# Fitting an antibody to a UPF0235 protein

How can a binder cover nonpolar side chains while accommodating the charges beside them? The site on UPF0235 protein APZ41_010240, from Acetobacteraceae, mixes both. Shielding nonpolar groups from water is generally favorable, but burying a charge without a partner is costly.

Target sequence: MSGGRTLFPLAWRVVPEGLELRVRAQPKARRPGITGVVEGADGPRLRVAVSPAPEDGRATRAVVEALAEALRVPPSAITLLAGAASREKTFRIQGEAEGLAAVLEQWA

Starting antibody Fv: VH: EVQLVQSGAEVKKPGESLKISCKGSGYTFRYRPIGWVRQMPGKGLEWMGMIVPPRSKAYYSEKFKVQVTISADKSISTAYLQWSSLKASDTAMYYCARDAESQWQGLAYWGQGTLVTVSS VL: DIVMTQTPLSLSVTPGQPASISCRSSQSVLYEDGRNLLHWYLQKPGQSPQLLIYEASNRASGVPDRFSGSGSGTDFTLKISRVEAEDVGVYYCMQQYEVLYTFGQGTKVEIK

In silico complex, binder last:
Amino acid sequence: MSGGRTLFPLAWRVVPEGLELRVRAQPKARRPGITGVVEGADGPRLRVAVSPAPEDGRATRAVVEALAEALRVPPSAITLLAGAASREKTFRIQGEAEGLAAVLEQWA
Amino acid sequence: EVQLVQSGAEVKKPGESLKISCKGSGYTFRYRPIGWVRQMPGKGLEWMGMIVPPRSKAYYSEKFKVQVTISADKSISTAYLQWSSLKASDTAMYYCARDAESQWQGLAYWGQGTLVTVSS
Amino acid sequence: DIVMTQTPLSLSVTPGQPASISCRSSQSVLYEDGRNLLHWYLQKPGQSPQLLIYEASNRASGVPDRFSGSGSGTDFTLKISRVEAEDVGVYYCMQQYEVLYTFGQGTKVEIK
């Protein structure tokens, strides 16, 4: 495994409808929320703390709610693209891409 | 409406320094990586590396890692490619390029190129 | 680095005839979500490169339907169903699978 290889140089990328966002879920946290960026084997991921135990359905919903609050979008604007059974998840976030990116830049 | 406009051609001597530029317009510069591509006379395209403005981080192809510096000034939407000491072998056309509207769907936007000629 | 190998390196084509260019990568460029991070560019004489095909098989905006791409994993093909004079130039494949992108050597296409 190459330690210098990164598939995505940012935790998000701009798409026509908004953003694709790569996340590392951190379960069993006291307070849900975005806590920073971590470097994974395939590039950076936004670390999102959630309260539920790591059971996939509840953790995913908690991540969606935390992202919706931080980005000020309805939860329905956030679609899971990959990682239903994983702490490493990818979402599509519908919205104005530059405004969403500006919020996420706080943790870049 | 997305445009990448590069600085003009340069004629330099070996040992001189040089910084060429690529100004992005028609989009929000700070959220989009910009890369540099070298094309030596009569040769193919070579990826040199890219700058990721939100992280202020450059990624370099190994061949170019110690030979050039890639940077950006977000306040004027400009990326740079820089040499501290030019060599004759640096004579080439240099392009800047940016991904399509959806990232990693190919380099859809290219600058017009900057010809750099290094000779004694 | 992922090495991209194009064949042939040069191609002379009678106008109206098909052309085919092969690109092989030294390792798979198939991403986990099913996308092949492999793209094709055309550089016409005296011009900047232009994106032609993205993700192996999708035509970029404004690219005529006589251009098509296929393949997956390590083996990719660009086809031109009927070569026209405006198709002259050098064709490059490129991978974006790793952050250290690499181009193929180029295939020069000329009209005979």

All structures and outcomes here are model predictions, untested by experiment. H: and L: mark the binder's heavy and light chains, and unprefixed residues belong to the target. Numbering is sequential along each chain. Each variant is made from, and compared with, the best design so far, and its edits are kept only where stated.

## H:Ser102Asp/H:Gln103Glu

Does this variant bind more tightly than the starting design?

Prediction: No; binding is weaker. In the starting CDR-H3, H:Ser102 grazes Val14 through Pro16, while H:Gln103 hydrogen-bonds with Arg13 and the Val14 backbone. The doubly acidic variant cannot be placed reliably, so disruption of those bonds is only a possible cause.

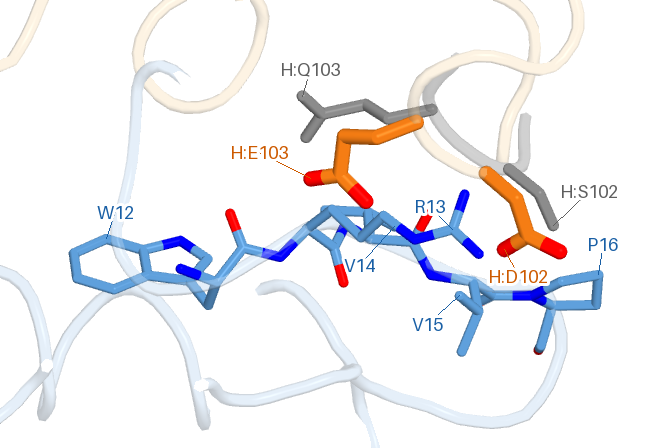
H:Ser102Asp/H:Gln103Glu is laid onto the earlier pose, with old side chains gray, new ones orange and target Trp12 through Pro16 blue. In every panel, a dashed line is a polar contact in that particular model; the discussion ignores those that don't recur across predictions.

## H:Thr28Ser/L:Gln27Pro

Can this variant out-bind the starting design?

Prediction: No, it ties. Serine retains the hydroxyl of H:Thr28 in CDR-H1 and its hydrogen bond to target Glu98, suggesting that the methyl group matters little. Neither residue at L:27, in CDR-L1, makes a lasting contact.

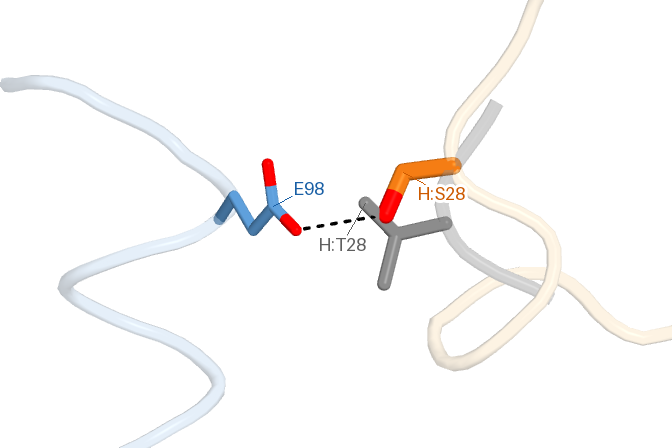
H:Thr28Ser is shown beside target Glu98.

## H:Arg55Tyr/L:Tyr97Trp

Would you expect these edits to loosen the binder's hold?

Prediction: Yes, it loosens. H:Arg55 in CDR-H2 hydrogen-bonds to the Pro9 backbone, rests against Leu10 and forms a salt bridge with Glu39. L:Tyr97 in CDR-L3 meets Leu7. Losing the positive charge or adding tryptophan's bulk could be responsible, but the variant's pose is uncertain.

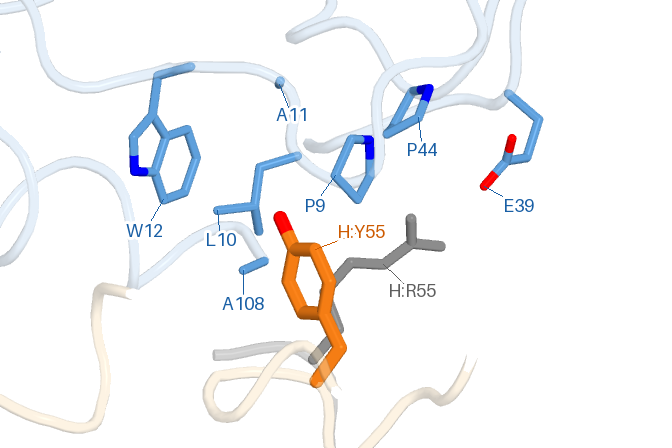
H:Arg55Tyr appears with target Pro9, Leu10 and Glu39.

## H:Glu101Tyr

What's the binding outcome of this edit?

Prediction: An improvement, and the edit is kept. Glutamate at this CDR-H3 position only brushes Val14, whereas tyrosine packs against it. An aromatic ring probably covers that nonpolar side chain better than a carboxylate can.

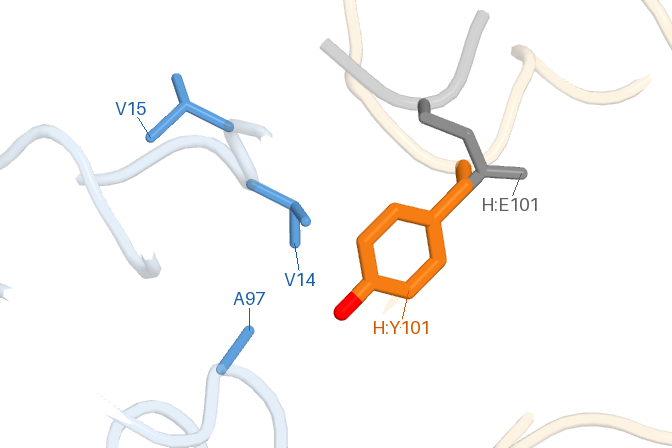
H:Glu101Tyr is drawn with target Val14, Val15 and Ala97.

## H:Tyr59Gln/H:Gln103Asp

How does this pair rate for binding?

Prediction: Harmful, most likely. In CDR-H2, the packing of H:Tyr59 against Pro9 dwindles to a glancing contact. H:Asp103 keeps the hydrogen bonds to Val14 but loses the one to Arg13. Either loss could matter.

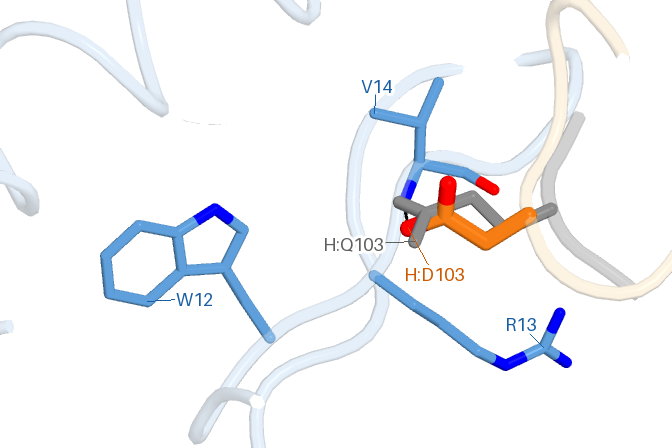
H:Gln103Asp appears beside target Trp12, Arg13 and Val14.

## H:Val52Asn

Does this variant bind more tightly than the best design so far?

Prediction: No; binding is far weaker. H:Val52 in CDR-H2 lies against Pro9 and Leu10, and the variant has no dependable pose. Those nonpolar side chains probably offer an amide nothing to replace its hydrogen bonds with water.

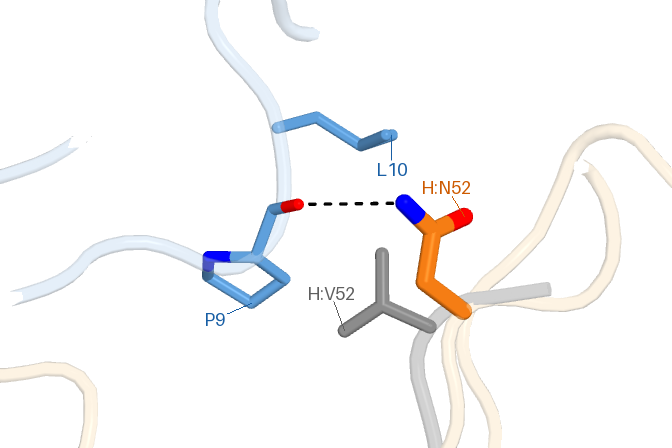
H:Val52Asn is shown with target Pro9 and Leu10.

## L:Glu32Ile/L:Tyr97Phe

Can this variant out-bind the best design so far?

Prediction: Yes, by a wide margin, and both edits are kept. In CDR-L1, isoleucine packs against Thr90, where glutamate has no stable contact. L:Phe97 gives up the backbone hydrogen bond that L:Tyr97 makes to Thr6 in the preceding design.

Elsewhere, H:Arg32 gains a salt bridge with target Glu98, and L:Arg35 no longer sits close to the similarly charged Arg13. Better packing and charge pairing may both contribute, though neither edit is tested alone.

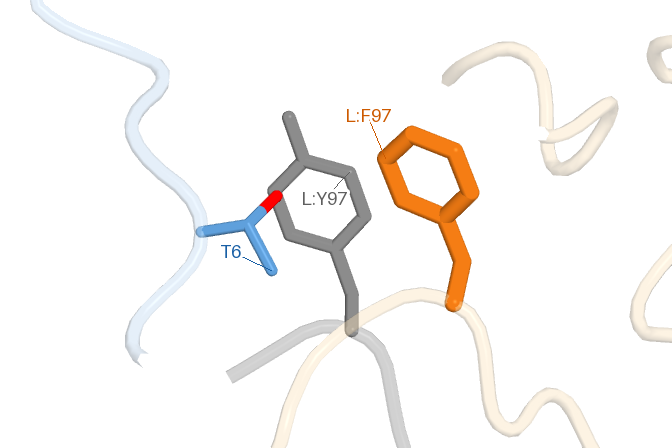
L:Tyr97Phe is drawn beside target Thr6.

## H:Asp99Leu/L:Glu98Asp

Would you expect this pair to loosen the hold?

Prediction: No, it tightens it, and both edits carry forward. In CDR-H3, leucine replaces an unengaged aspartate and packs against Phe8. In CDR-L3, a glutamate that merely skims Arg5 and Thr6 becomes an aspartate that contacts Leu7 and forms a salt bridge with Arg5.

Both matches make chemical sense, but the pose also shifts, bringing H:Pro33 onto Phe8 and breaking the H:Thr28 hydrogen bond. The credit cannot be divided.

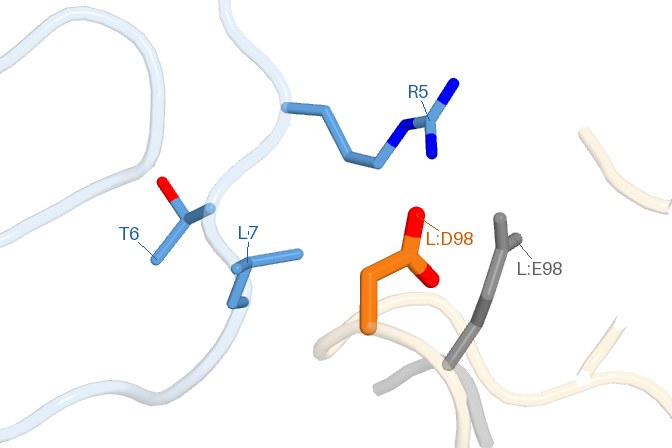
L:Glu98Asp appears with target Arg5, Thr6 and Leu7.

## H:Ser102Asp

What does this edit alone do to binding?

Prediction: A large reduction. Both serine and aspartate lie against Pro16, so the local contacts do not explain it. A charge may be costly beside that nonpolar ring, and elsewhere the salt bridge from H:Arg30 to Glu105 disappears.

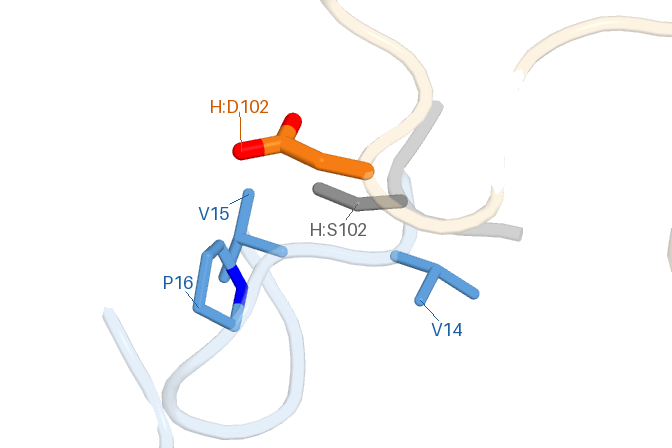
H:Ser102Asp is shown with target Val14, Val15 and Pro16.

## H:Ser102Asn/H:Trp104Tyr

How would you rate these CDR-H3 edits?

Prediction: Harmful, most likely. Asparagine still meets Pro16, and tyrosine keeps tryptophan's contacts with Arg13, Val15 and Glu20 while adding a hydrogen bond to Glu20. That bond may not offset the smaller ring, the new amide or the lost salt bridge between H:Arg55 and Glu39.

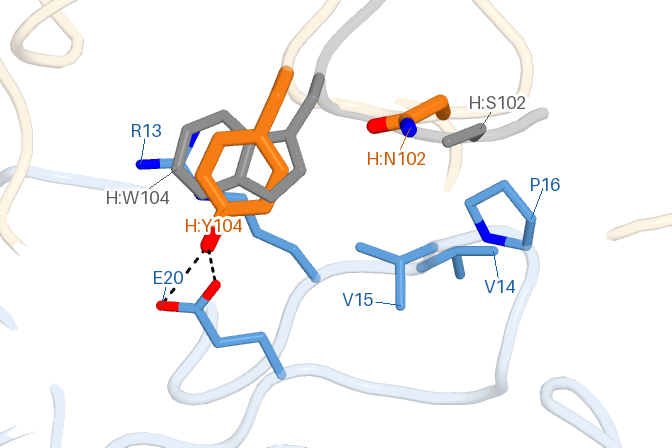
H:Ser102Asn/H:Trp104Tyr appears with target Arg13, Val15, Pro16 and Glu20.

## H:Leu99Glu/H:Tyr101Asn

Does this variant grip more tightly than the best design so far?

Prediction: No; binding is much weaker. Glutamate loses leucine's contact with Phe8. Asparagine only grazes Val14, whereas tyrosine covers target Val14 and Glu98. The pose shifts too, plausibly because two packing surfaces give way to polar groups at once.

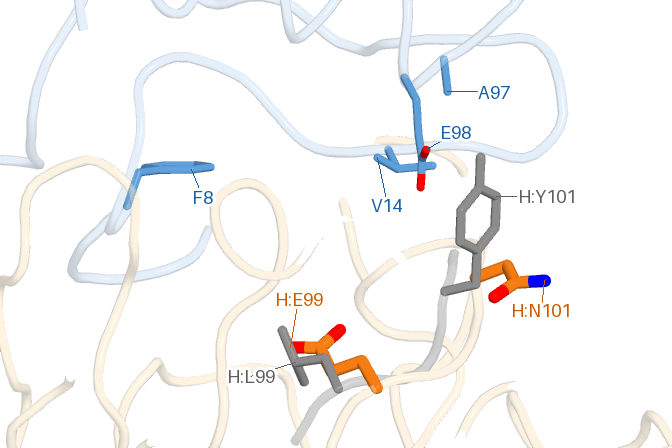
H:Leu99Glu/H:Tyr101Asn is drawn with target Phe8, Val14 and Glu98.

## H:Arg32Gly/H:Pro33Ala

Can this CDR-H1 variant out-bind the best design so far?

Prediction: No, it falls far short. Arginine's salt bridge with target Glu98 and proline's packing against Phe8 and Pro9 vanish, and H:Leu99 also leaves Phe8. The smaller residues presumably lack the reach and may make the loop floppier.

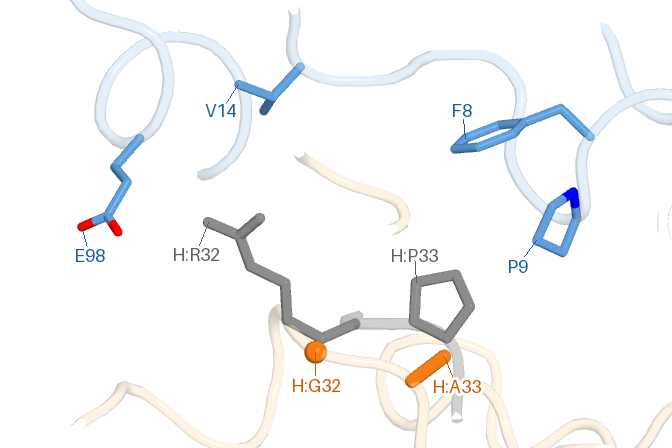
H:Arg32Gly/H:Pro33Ala is shown with target Phe8, Pro9 and Glu98.

## H:Arg32Asn/H:Tyr101Asn

Would you expect these two asparagines to loosen the hold?

Prediction: Yes, it loosens. Target Glu98 loses both arginine's salt bridge and tyrosine's packing, and H:Asn101 scarcely reaches Val14. A short, neutral amide seems a poor substitute for either a long cation or a broad ring.

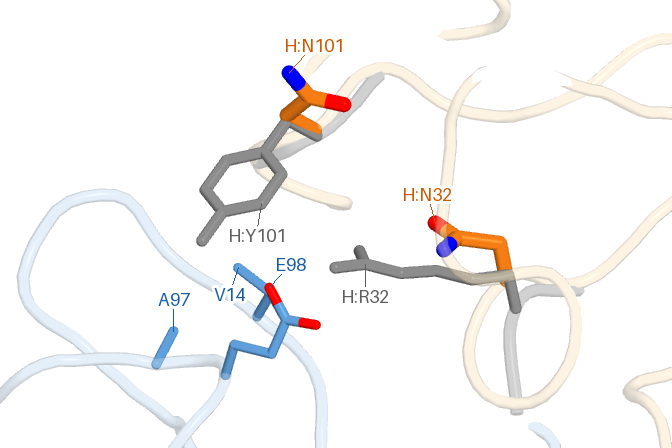
H:Arg32Asn/H:Tyr101Asn appears beside target Val14, Ala97 and Glu98.

## H:Tyr59Phe/H:Leu99Gln

What's the binding outcome of this pair?

Prediction: A large reduction. Before the edits, H:Tyr59 rests on Thr6 and Pro9, and H:Leu99 on Phe8. No trustworthy pose emerges afterward. A polar amide may suit Phe8 poorly, although the missing tyrosine hydroxyl could also matter.

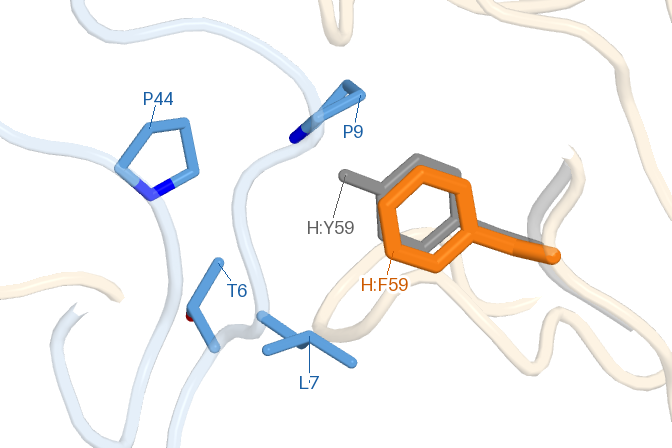
H:Tyr59Phe is drawn with target Thr6, Leu7, Pro9 and Pro44.

## H:Leu99Ser/H:Ser102Glu

How do these edits rate for binding?

Prediction: Very harmful, most likely. Serine loses leucine's contact with Phe8, which also parts from H:Pro33 and H:Gln103. H:Glu102 retains the Pro16 contact and adds Val15. Uncovering Phe8 and pressing a charge against nonpolar residues are both plausible costs.

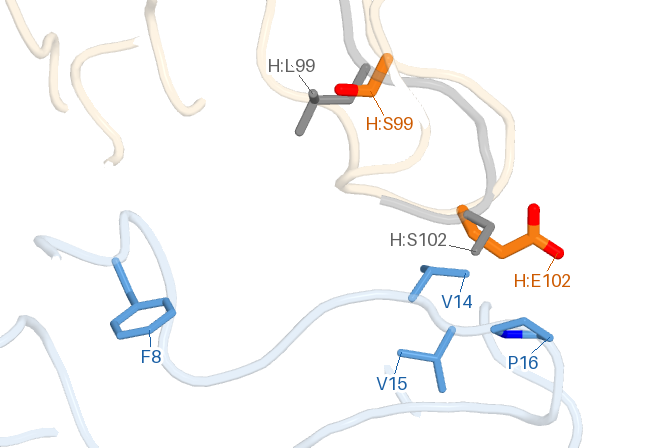
H:Leu99Ser/H:Ser102Glu appears with target Phe8, Val15 and Pro16.

## Which design ranks highest overall?

The best design carries H:Asp99Leu/H:Glu101Tyr/L:Glu32Ile/L:Tyr97Phe/L:Glu98Asp. Its interface is modelled with confidence, and it is predicted to bind far better than the start.

Final sequence: VH: EVQLVQSGAEVKKPGESLKISCKGSGYTFRYRPIGWVRQMPGKGLEWMGMIVPPRSKAYYSEKFKVQVTISADKSISTAYLQWSSLKASDTAMYYCARLAYSQWQGLAYWGQGTLVTVSS VL: DIVMTQTPLSLSVTPGQPASISCRSSQSVLYIDGRNLLHWYLQKPGQSPQLLIYEASNRASGVPDRFSGSGSGTDFTLKISRVEAEDVGVYYCMQQFDVLYTFGQGTKVEIK

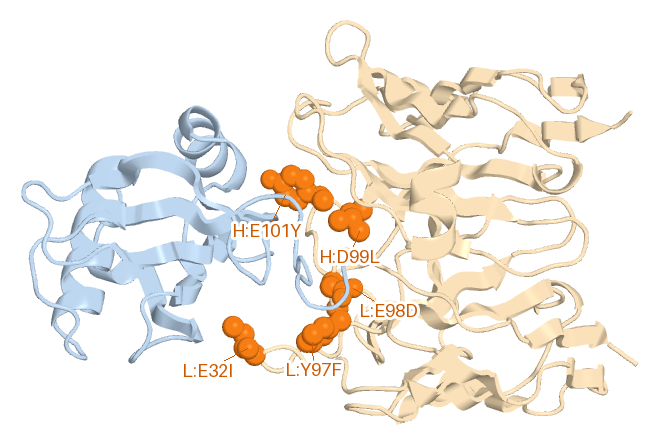
The whole complex shows the target in pale blue and the binder in pale orange, with side chains that differ from the start as orange spheres.

## What does this target want from a binder?

The predictions favor nonpolar cover for Phe8, Pro9 and Leu10, supplied by H:Pro33, H:Met50, H:Val52, H:Leu99 and the rings of H:Tyr31 and H:Tyr59. They also favor an aromatic residue at H:101 against Val14, with H:Gln103 bonding to the Val14 backbone and H:Trp104 packing alongside. Small, neutral H:Ser102 suits Pro16, and L:Ile32 extends the packing to Leu81 and Thr90.

Around this packing, the favored charges have partners: H:Arg30, H:Arg32 and H:Arg55 meet target Glu105, Glu98 and Glu39, respectively, and L:Asp98 meets target Arg5.

The predictions argue against asparagine at H:52, acids at H:102, polar replacements at H:99, glutamate or asparagine at H:101, and trimming H:32 and H:33. The evidence is most direct at H:52, H:101 and H:102, where single edits isolate the effect; the rest is inferred from paired edits and modelled contacts.